The target is a bacterial antitoxin SocA-like Panacea domain-containing protein: MLTSLDVAEYFISMQTDDAGDAISNLKLQKLLYYAQGYSLALRDGPLFNDDFQAWEHGPVIPAIYRRFSKYRSGAIPKPENFSLKKYSAEEREFLDDIYYTYGQFSAWALREMSHQTTPWKEAARNEIISRESMKQFFKTQVDNDQTQTIPNHC

The starting design is a 63-residue minibinder: SRIERLIRRLAEAGFSPQIYFRLRFLEFIIRKNPNLSEEEKRRFIERIEEVLREWRRKLAESQ

Predicted starting complex, target first:
Amino acid sequence: MLTSLDVAEYFISMQTDDAGDAISNLKLQKLLYYAQGYSLALRDGPLFNDDFQAWEHGPVIPAIYRRFSKYRSGAIPKPENFSLKKYSAEEREFLDDIYYTYGQFSAWALREMSHQTTPWKEAARNEIISRESMKQFFKTQVDNDQTQTIPNHC
Amino acid sequence: SRIERLIRRLAEAGFSPQIYFRLRFLEFIIRKNPNLSEEEKRRFIERIEEVLREWRRKLAESQ
Repeated sequence: MLTSLDVAEYFISMQTDDAGDAISNLKLQKLLYYAQGYSLALRDGPLFNDDFQAWEHGPVIPAIYRRFSKYRSGAIPKPENFSLKKYSAEEREFLDDIYYTYGQFSAWALREMSHQTTPWKEAARNEIISRESMKQFFKTQVDNDQTQTIPNHC
Repeated sequence: SRIERLIRRLAEAGFSPQIYFRLRFLEFIIRKNPNLSEEEKRRFIERIEEVLREWRRKLAESQ
């Protein structure tokens, strides 16, 4: 199982030198949130063991936030000596999917999107967002009514 | 079939992260469906992968 820092470093390593591609601490937290949410929905299990808390600016993993807080609102520098060896091919494909689908949005846009998700809205401020609430919500984001009840009529 | 119509409907809705991951989930459901032959599974997954590859290509170009 990957750690939350492993996943964070994967996303940070994907930054380009383009300022529009910068990953700030705020943007990183949102990418981690969607990665965990879709893992719970698609893979029936967490990507990492850390829990999110429902902060004012959206879901946050406090340990990761503190790890990168010295960069404030700026881009987090790419990890030194980053290696793909710890990530399976399936893990890399999944993380790439998250990065390219959600990473196109600004940190502010991702913050606003996260505020519209049930797990953040229903959690008490600064308290843990339950994995069960994340799993339930993200399953609704991927489920299609016809896929759940499709009869075989071929 | 109903699966083919669903794939077509999702593709026609256009790219969003939600639709992208609905298609990925549909692949997972198809692979696990005991009522589909292996040939049917391969055909449906190929259709989905065509859509996903096109969207991935467009995302790479928008940079």

The site combines a hydrophobic patch (the target's Tyr38, Leu42, Ile98, Thr101, Tyr102 and Phe105), an acidic edge (Glu93 and Asp97) and the stretch from Gln141 to Asn144. The binder meets it mainly with its second helix. All structures and effects here come from prediction, and real binding may differ. Substitutions are always in the binder, and each design is compared with its parent, the best design so far.

## Position 25

Is F25Y predicted to be deleterious to binding? No, it is highly advantageous, and this design becomes the parent. In helix 2, Phe25 lies against the target's Leu42, Val142 and Asp143. Tyrosine keeps the first two contacts, the binder shifts, and its Gln18 reaches the target's Gln141. A polar tip may suit this border of the hydrophobic patch.

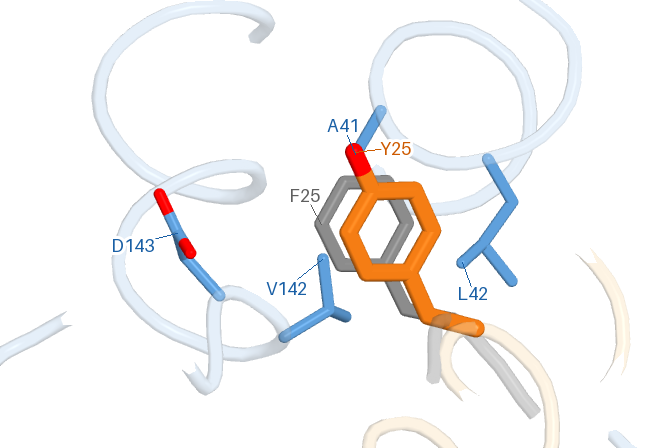
F25Y, with the old side chain in gray, the new in orange, and the target's residues, including Leu42, Val142 and Asp143, in blue. Here and below, any dashes link polar atoms that lie close in one sampled model; the text follows the consensus of the predictions, so the two can differ.

## Positions 6 and 29

What do L6I and I29L do to predicted binding? Nothing notable, so the parent stays. Leu6, in helix 1, rests on the target's Asn144, while isoleucine only grazes Asn144 and Gln146. Position 29 makes no lasting contact either way.

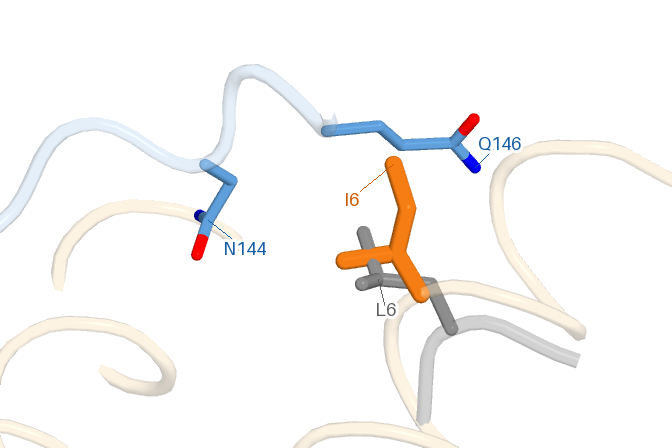
L6I beside the target's Asn144 and Gln146.

## Positions 13 and 22

Is the A13E, R22K design a stronger binder than the parent? Yes, it is predicted to be stronger, and both substitutions carry forward. Position 13 stays clear of the target. In helix 2, Arg22 hydrogen-bonds to the backbone of the target's Gln141; lysine bonds to that of Asp143 instead and lies along Gln141 and Val142. The binder's Phe21 also gains the target's Tyr102. These changes suggest lysine helps, though it is not tested alone.

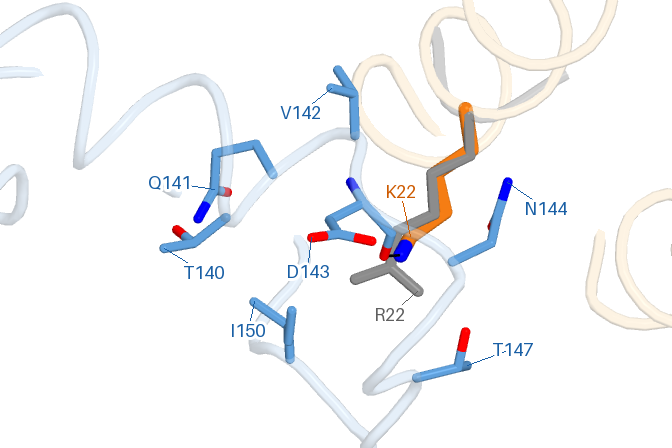
R22K along the target's Gln141 to Asn144.

## Positions 18 and 22

Are Q18A and K22R deleterious in the prediction? Yes, and neither is kept. Alanine gives up Gln18's packing against the target's Gln141 and Asn152. Arginine trades the Asp143 backbone bond for a bond to Asn144, and the binder's Phe21 loses Tyr102. Either substitution could be responsible.

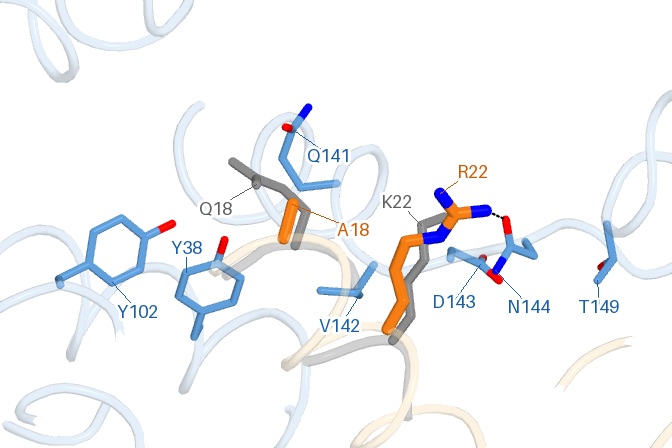
Q18A and K22R near the target's Tyr38 and Gln141 to Asn144.

## Position 24

What does R24K do to modelled binding? It weakens it, so arginine stays. Both side chains form salt bridges from helix 2 to the target's Glu93 and Asp97, but only arginine also packs against Glu93. Its broad guanidinium group seems to offer more than charge alone.

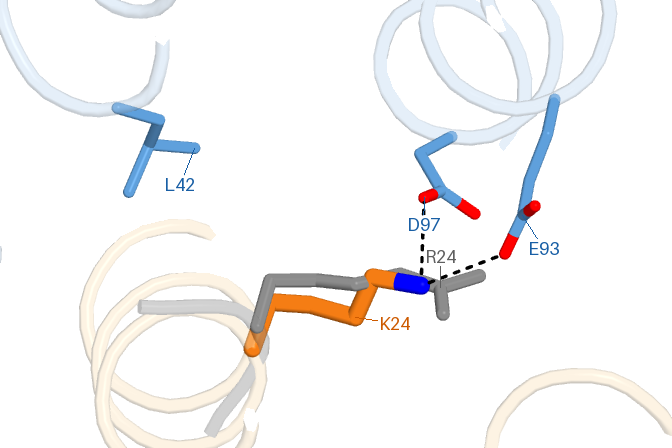
R24K with the target's Leu42, Glu93 and Asp97.

## Positions 17 and 18

Is the P17E, Q18L design predicted to bind more strongly? No, far more weakly, and it is dropped. No reliable placement on the target emerges. In the parent, Pro17 nestles against the target's Thr101, Tyr102 and Phe105, a surface likely to disfavor a charge. Leucine also removes the amide beside Gln141, so the cause is uncertain.

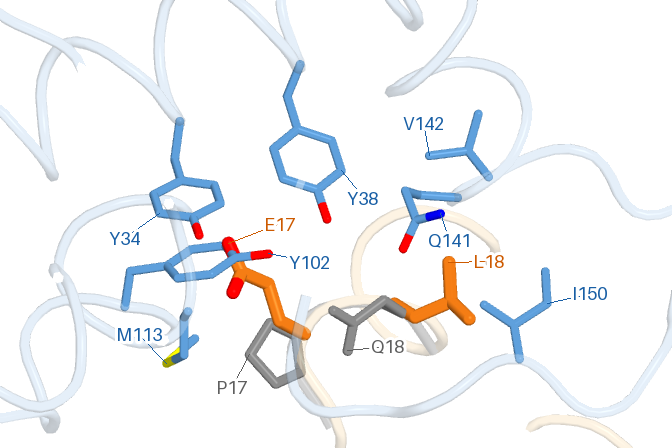
P17E and Q18L, overlaid on the parent's pose, near the target's Tyr38, Tyr102 and Gln141.

## Position 6 again

Is L6Q expected to harm binding? No, it is neutral, and the parent stays. Glutamine only brushes the target's Asn144, so leucine's closer contact apparently contributes little.

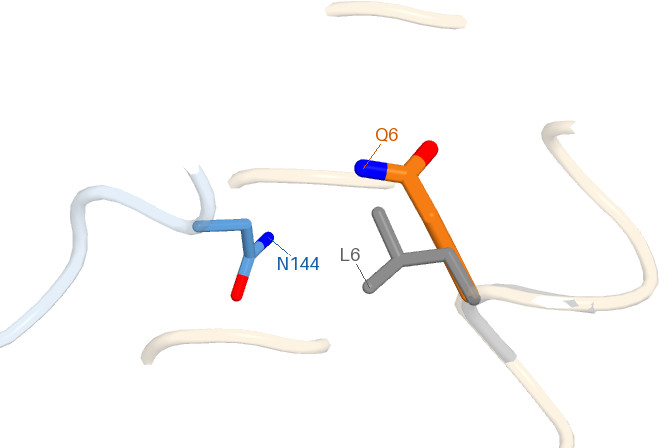
L6Q beside the target's Asn144.

## Positions 21 and 28

What do F21V and F28I do to predicted binding? They weaken it greatly, leaving no dependable complex, and are discarded. Phe21 sits at the center of the interface, touching the target's Tyr38, Leu42, Asp97, Ile98, Thr101 and Tyr102, whereas Phe28 just skims Leu42. Valine is probably too small to fill that space, although the pair does not isolate it.

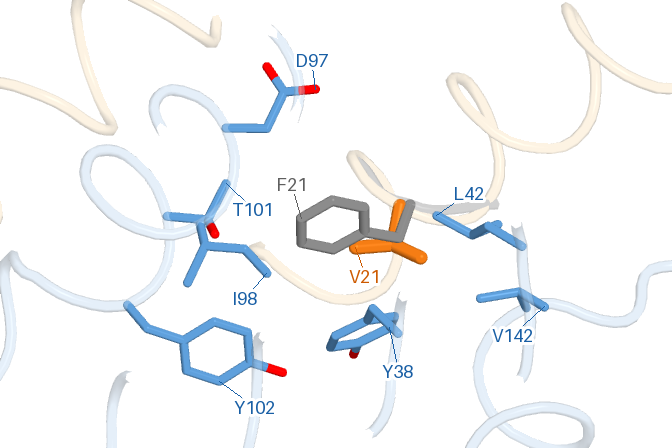
F21V, overlaid on the parent's pose, among the target's Tyr38, Leu42, Ile98 and Tyr102.

## Positions 15 and 22

Is the F15Q, K22R design stronger than the parent? No, its computed binding is much weaker, and the parent stays. Phe15, in the loop before helix 2, covers the target's Thr101; glutamine makes no lasting contact. Arg22 retains Val142 but lacks lysine's backbone bond. Both losses may count.

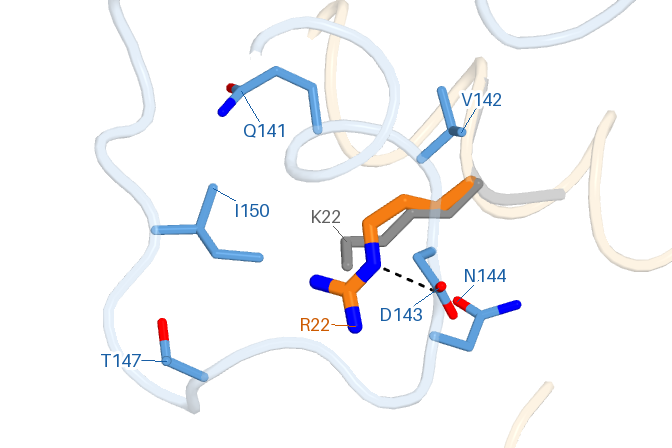
K22R along the target's Gln141 to Asn144.

## Methionine at position 6

Is L6M predicted to be deleterious? No, it is neutral, and leucine remains. Methionine keeps the target's Asn144 and adds Gln146, but extra contact with this polar fringe brings no evident benefit.

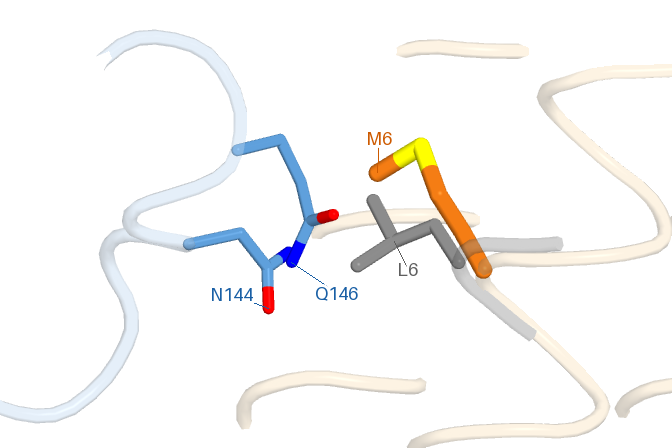
L6M with the target's Asn144 and Gln146.

## Positions 25 and 60

What do Y25I and A60E do to binding? They weaken it sharply in the model, which cannot place the binder with confidence, so neither is kept. Ala60, in helix 3, has no lasting target contact. Suspicion therefore falls on isoleucine, which is short and branched and may not reach across the target's Leu42 and Val142 as tyrosine does.

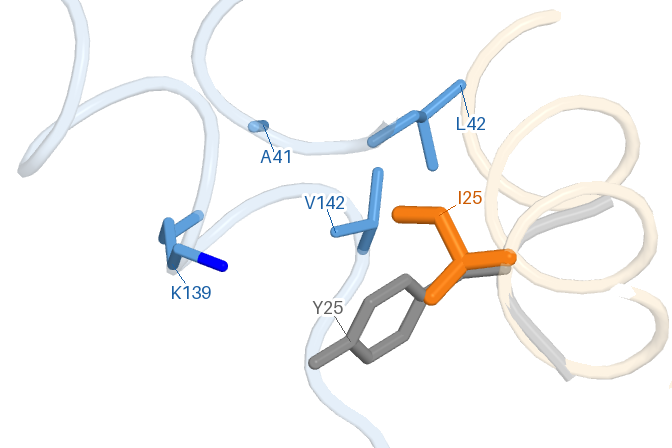
Y25I, overlaid on the parent's pose, near the target's Leu42 and Val142.

## Positions 9 and 26

Is the R9E, L26A design a stronger predicted binder? No, it is equivalent, and the parent stays. Arg9 has no lasting contact, and glutamate only grazes the target's Gln146. Position 26 exchanges a glancing touch on Asn144 for one on Thr147. Both positions appear peripheral.

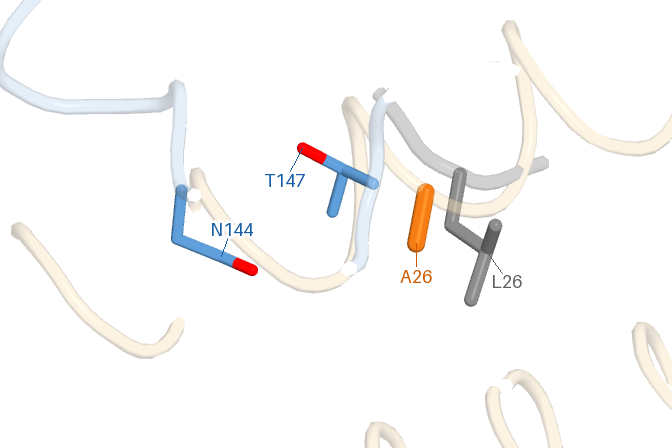
L26A near the target's Asn144 and Thr147.

## Positions 15 and 16

Are F15Y and S16A deleterious to modelled binding? Yes, severely; no reliable pose remains, and both are dropped. In the parent, Phe15 rests on the target's Thr101 and Ser16 hardly meets Asn152. These contacts do not explain so large a loss, though serine might help shape the start of helix 2.

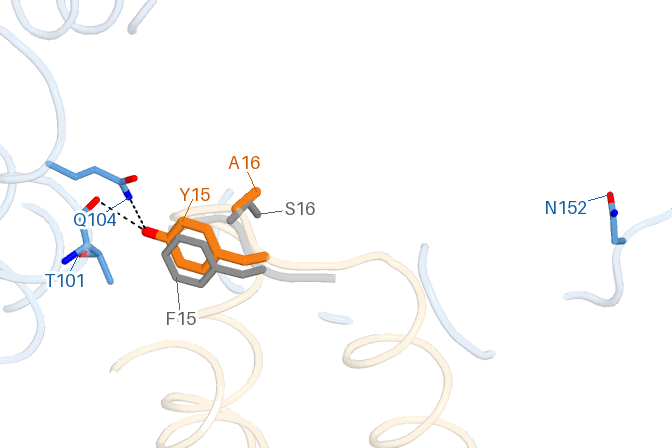
F15Y and S16A near the target's Thr101, Gln104 and Asn152.

## Arginine at position 25

What does Y25R do to predicted binding? It holds steady, and tyrosine stays. Arginine keeps the target's Val142 but not Leu42, and the binder's Phe21 loses Tyr102. A ring is evidently optional here; length and a polar tip, which arginine shares with tyrosine, may matter more.

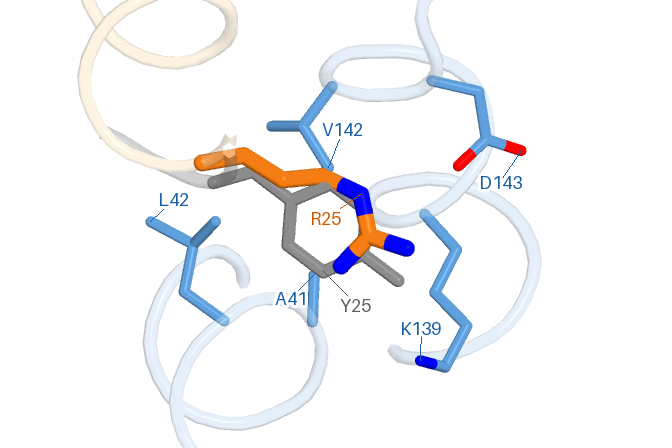
Y25R near the target's Leu42, Val142 and Asp143.

## Positions 28 and 59

Is the F28V, L59I design stronger than the parent? Yes, it is predicted to be, and it becomes the new parent. Position 28 only skims the target's Leu42 before and after. In helix 3, Leu59 brushes the target's Tyr100 and Gln104, while isoleucine settles against Gln104. That closer fit may help, but the credit cannot be divided.

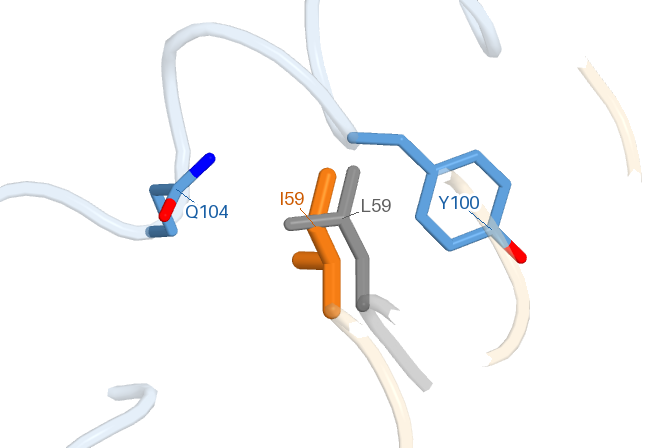
L59I beside the target's Tyr100 and Gln104.

## Positions 25 and 59

Are Y25L and I59L expected to harm binding? Yes, greatly; the binder has no dependable placement, and the parent stays. The pair replaces both the tyrosine on the target's Leu42 and Val142 and the isoleucine on Gln104. Earlier parents tolerate Leu59, so the short, nonpolar Leu25 is the likelier cause.

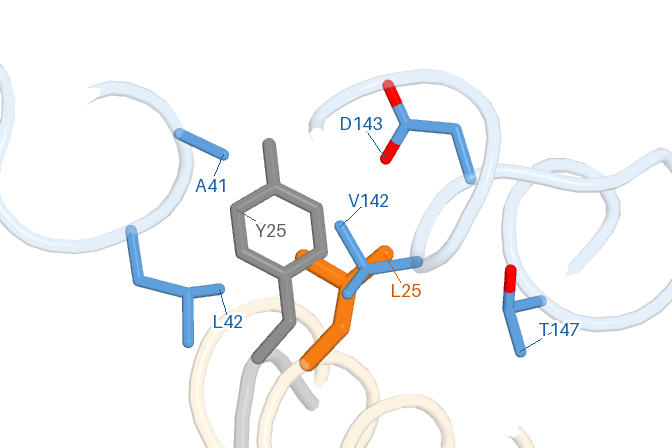
Y25L near the target's Leu42, Val142 and Asp143.

## Positions 15 and 58

What do F15Y and K58E do to computed binding? Nothing notable, so the parent stays. Tyrosine rests on the target's Thr101 as phenylalanine does, and position 58 stays clear of the target. The binder's Arg56 loses its salt bridge to the target's Asp97 at no net cost. This tolerance of Tyr15 points to S16A in the earlier pairing, although the parents differ.

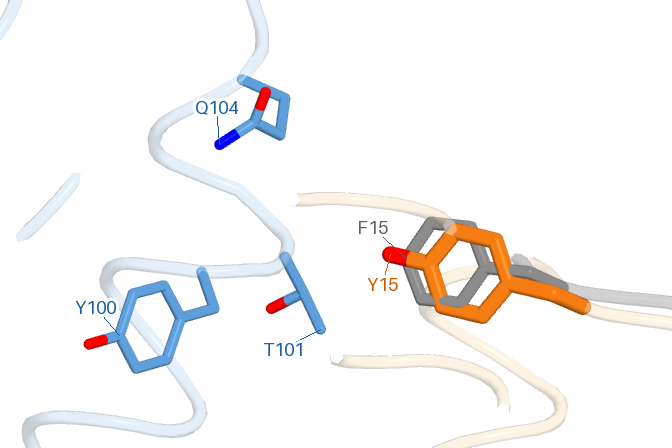
F15Y with the target's Tyr100, Thr101 and Gln104.

## The resulting design

The best design carries A13E, R22K, F25Y, F28V and L59I, and is predicted to bind far better than the start, with a confidently modelled interface: SRIERLIRRLAEEGFSPQIYFKLRYLEVIIRKNPNLSEEEKRRFIERIEEVLREWRRKIAESQ

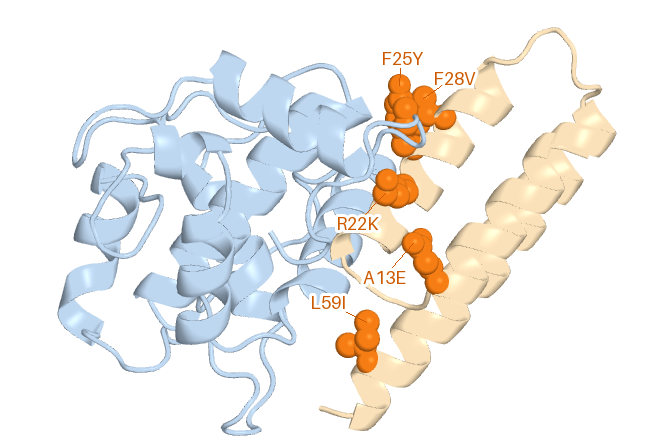
The whole complex, with the target in pale blue, the binder in pale orange, and side chains that differ from the start as orange spheres.

## What the target wants

The predictions favor a binder anchored by helix 2, with Phe21 filling the hydrophobic patch, Pro17 against Thr101, Tyr102 and Phe105, and an aromatic residue at 15 over Thr101. At the acidic edge they prefer arginine to lysine at 24. The binder's Tyr20 and Arg56 also engage Asp97, though neither is varied.

Toward the target's Val142, they favor a long, polar-tipped side chain at 25, either tyrosine or arginine. On evidence from paired substitutions, they also lean toward Gln18, Lys22, Val28 and Ile59. Position 6 accepts varied side chains, and changes at 9, 26, 29 and 58 appear to matter little.

The predictions argue against shrinking position 21, charging 17, removing the ring at 15, replacing Ser16 with alanine, or putting leucine or isoleucine at 25. Each of these warnings comes from paired substitutions and remains an inference.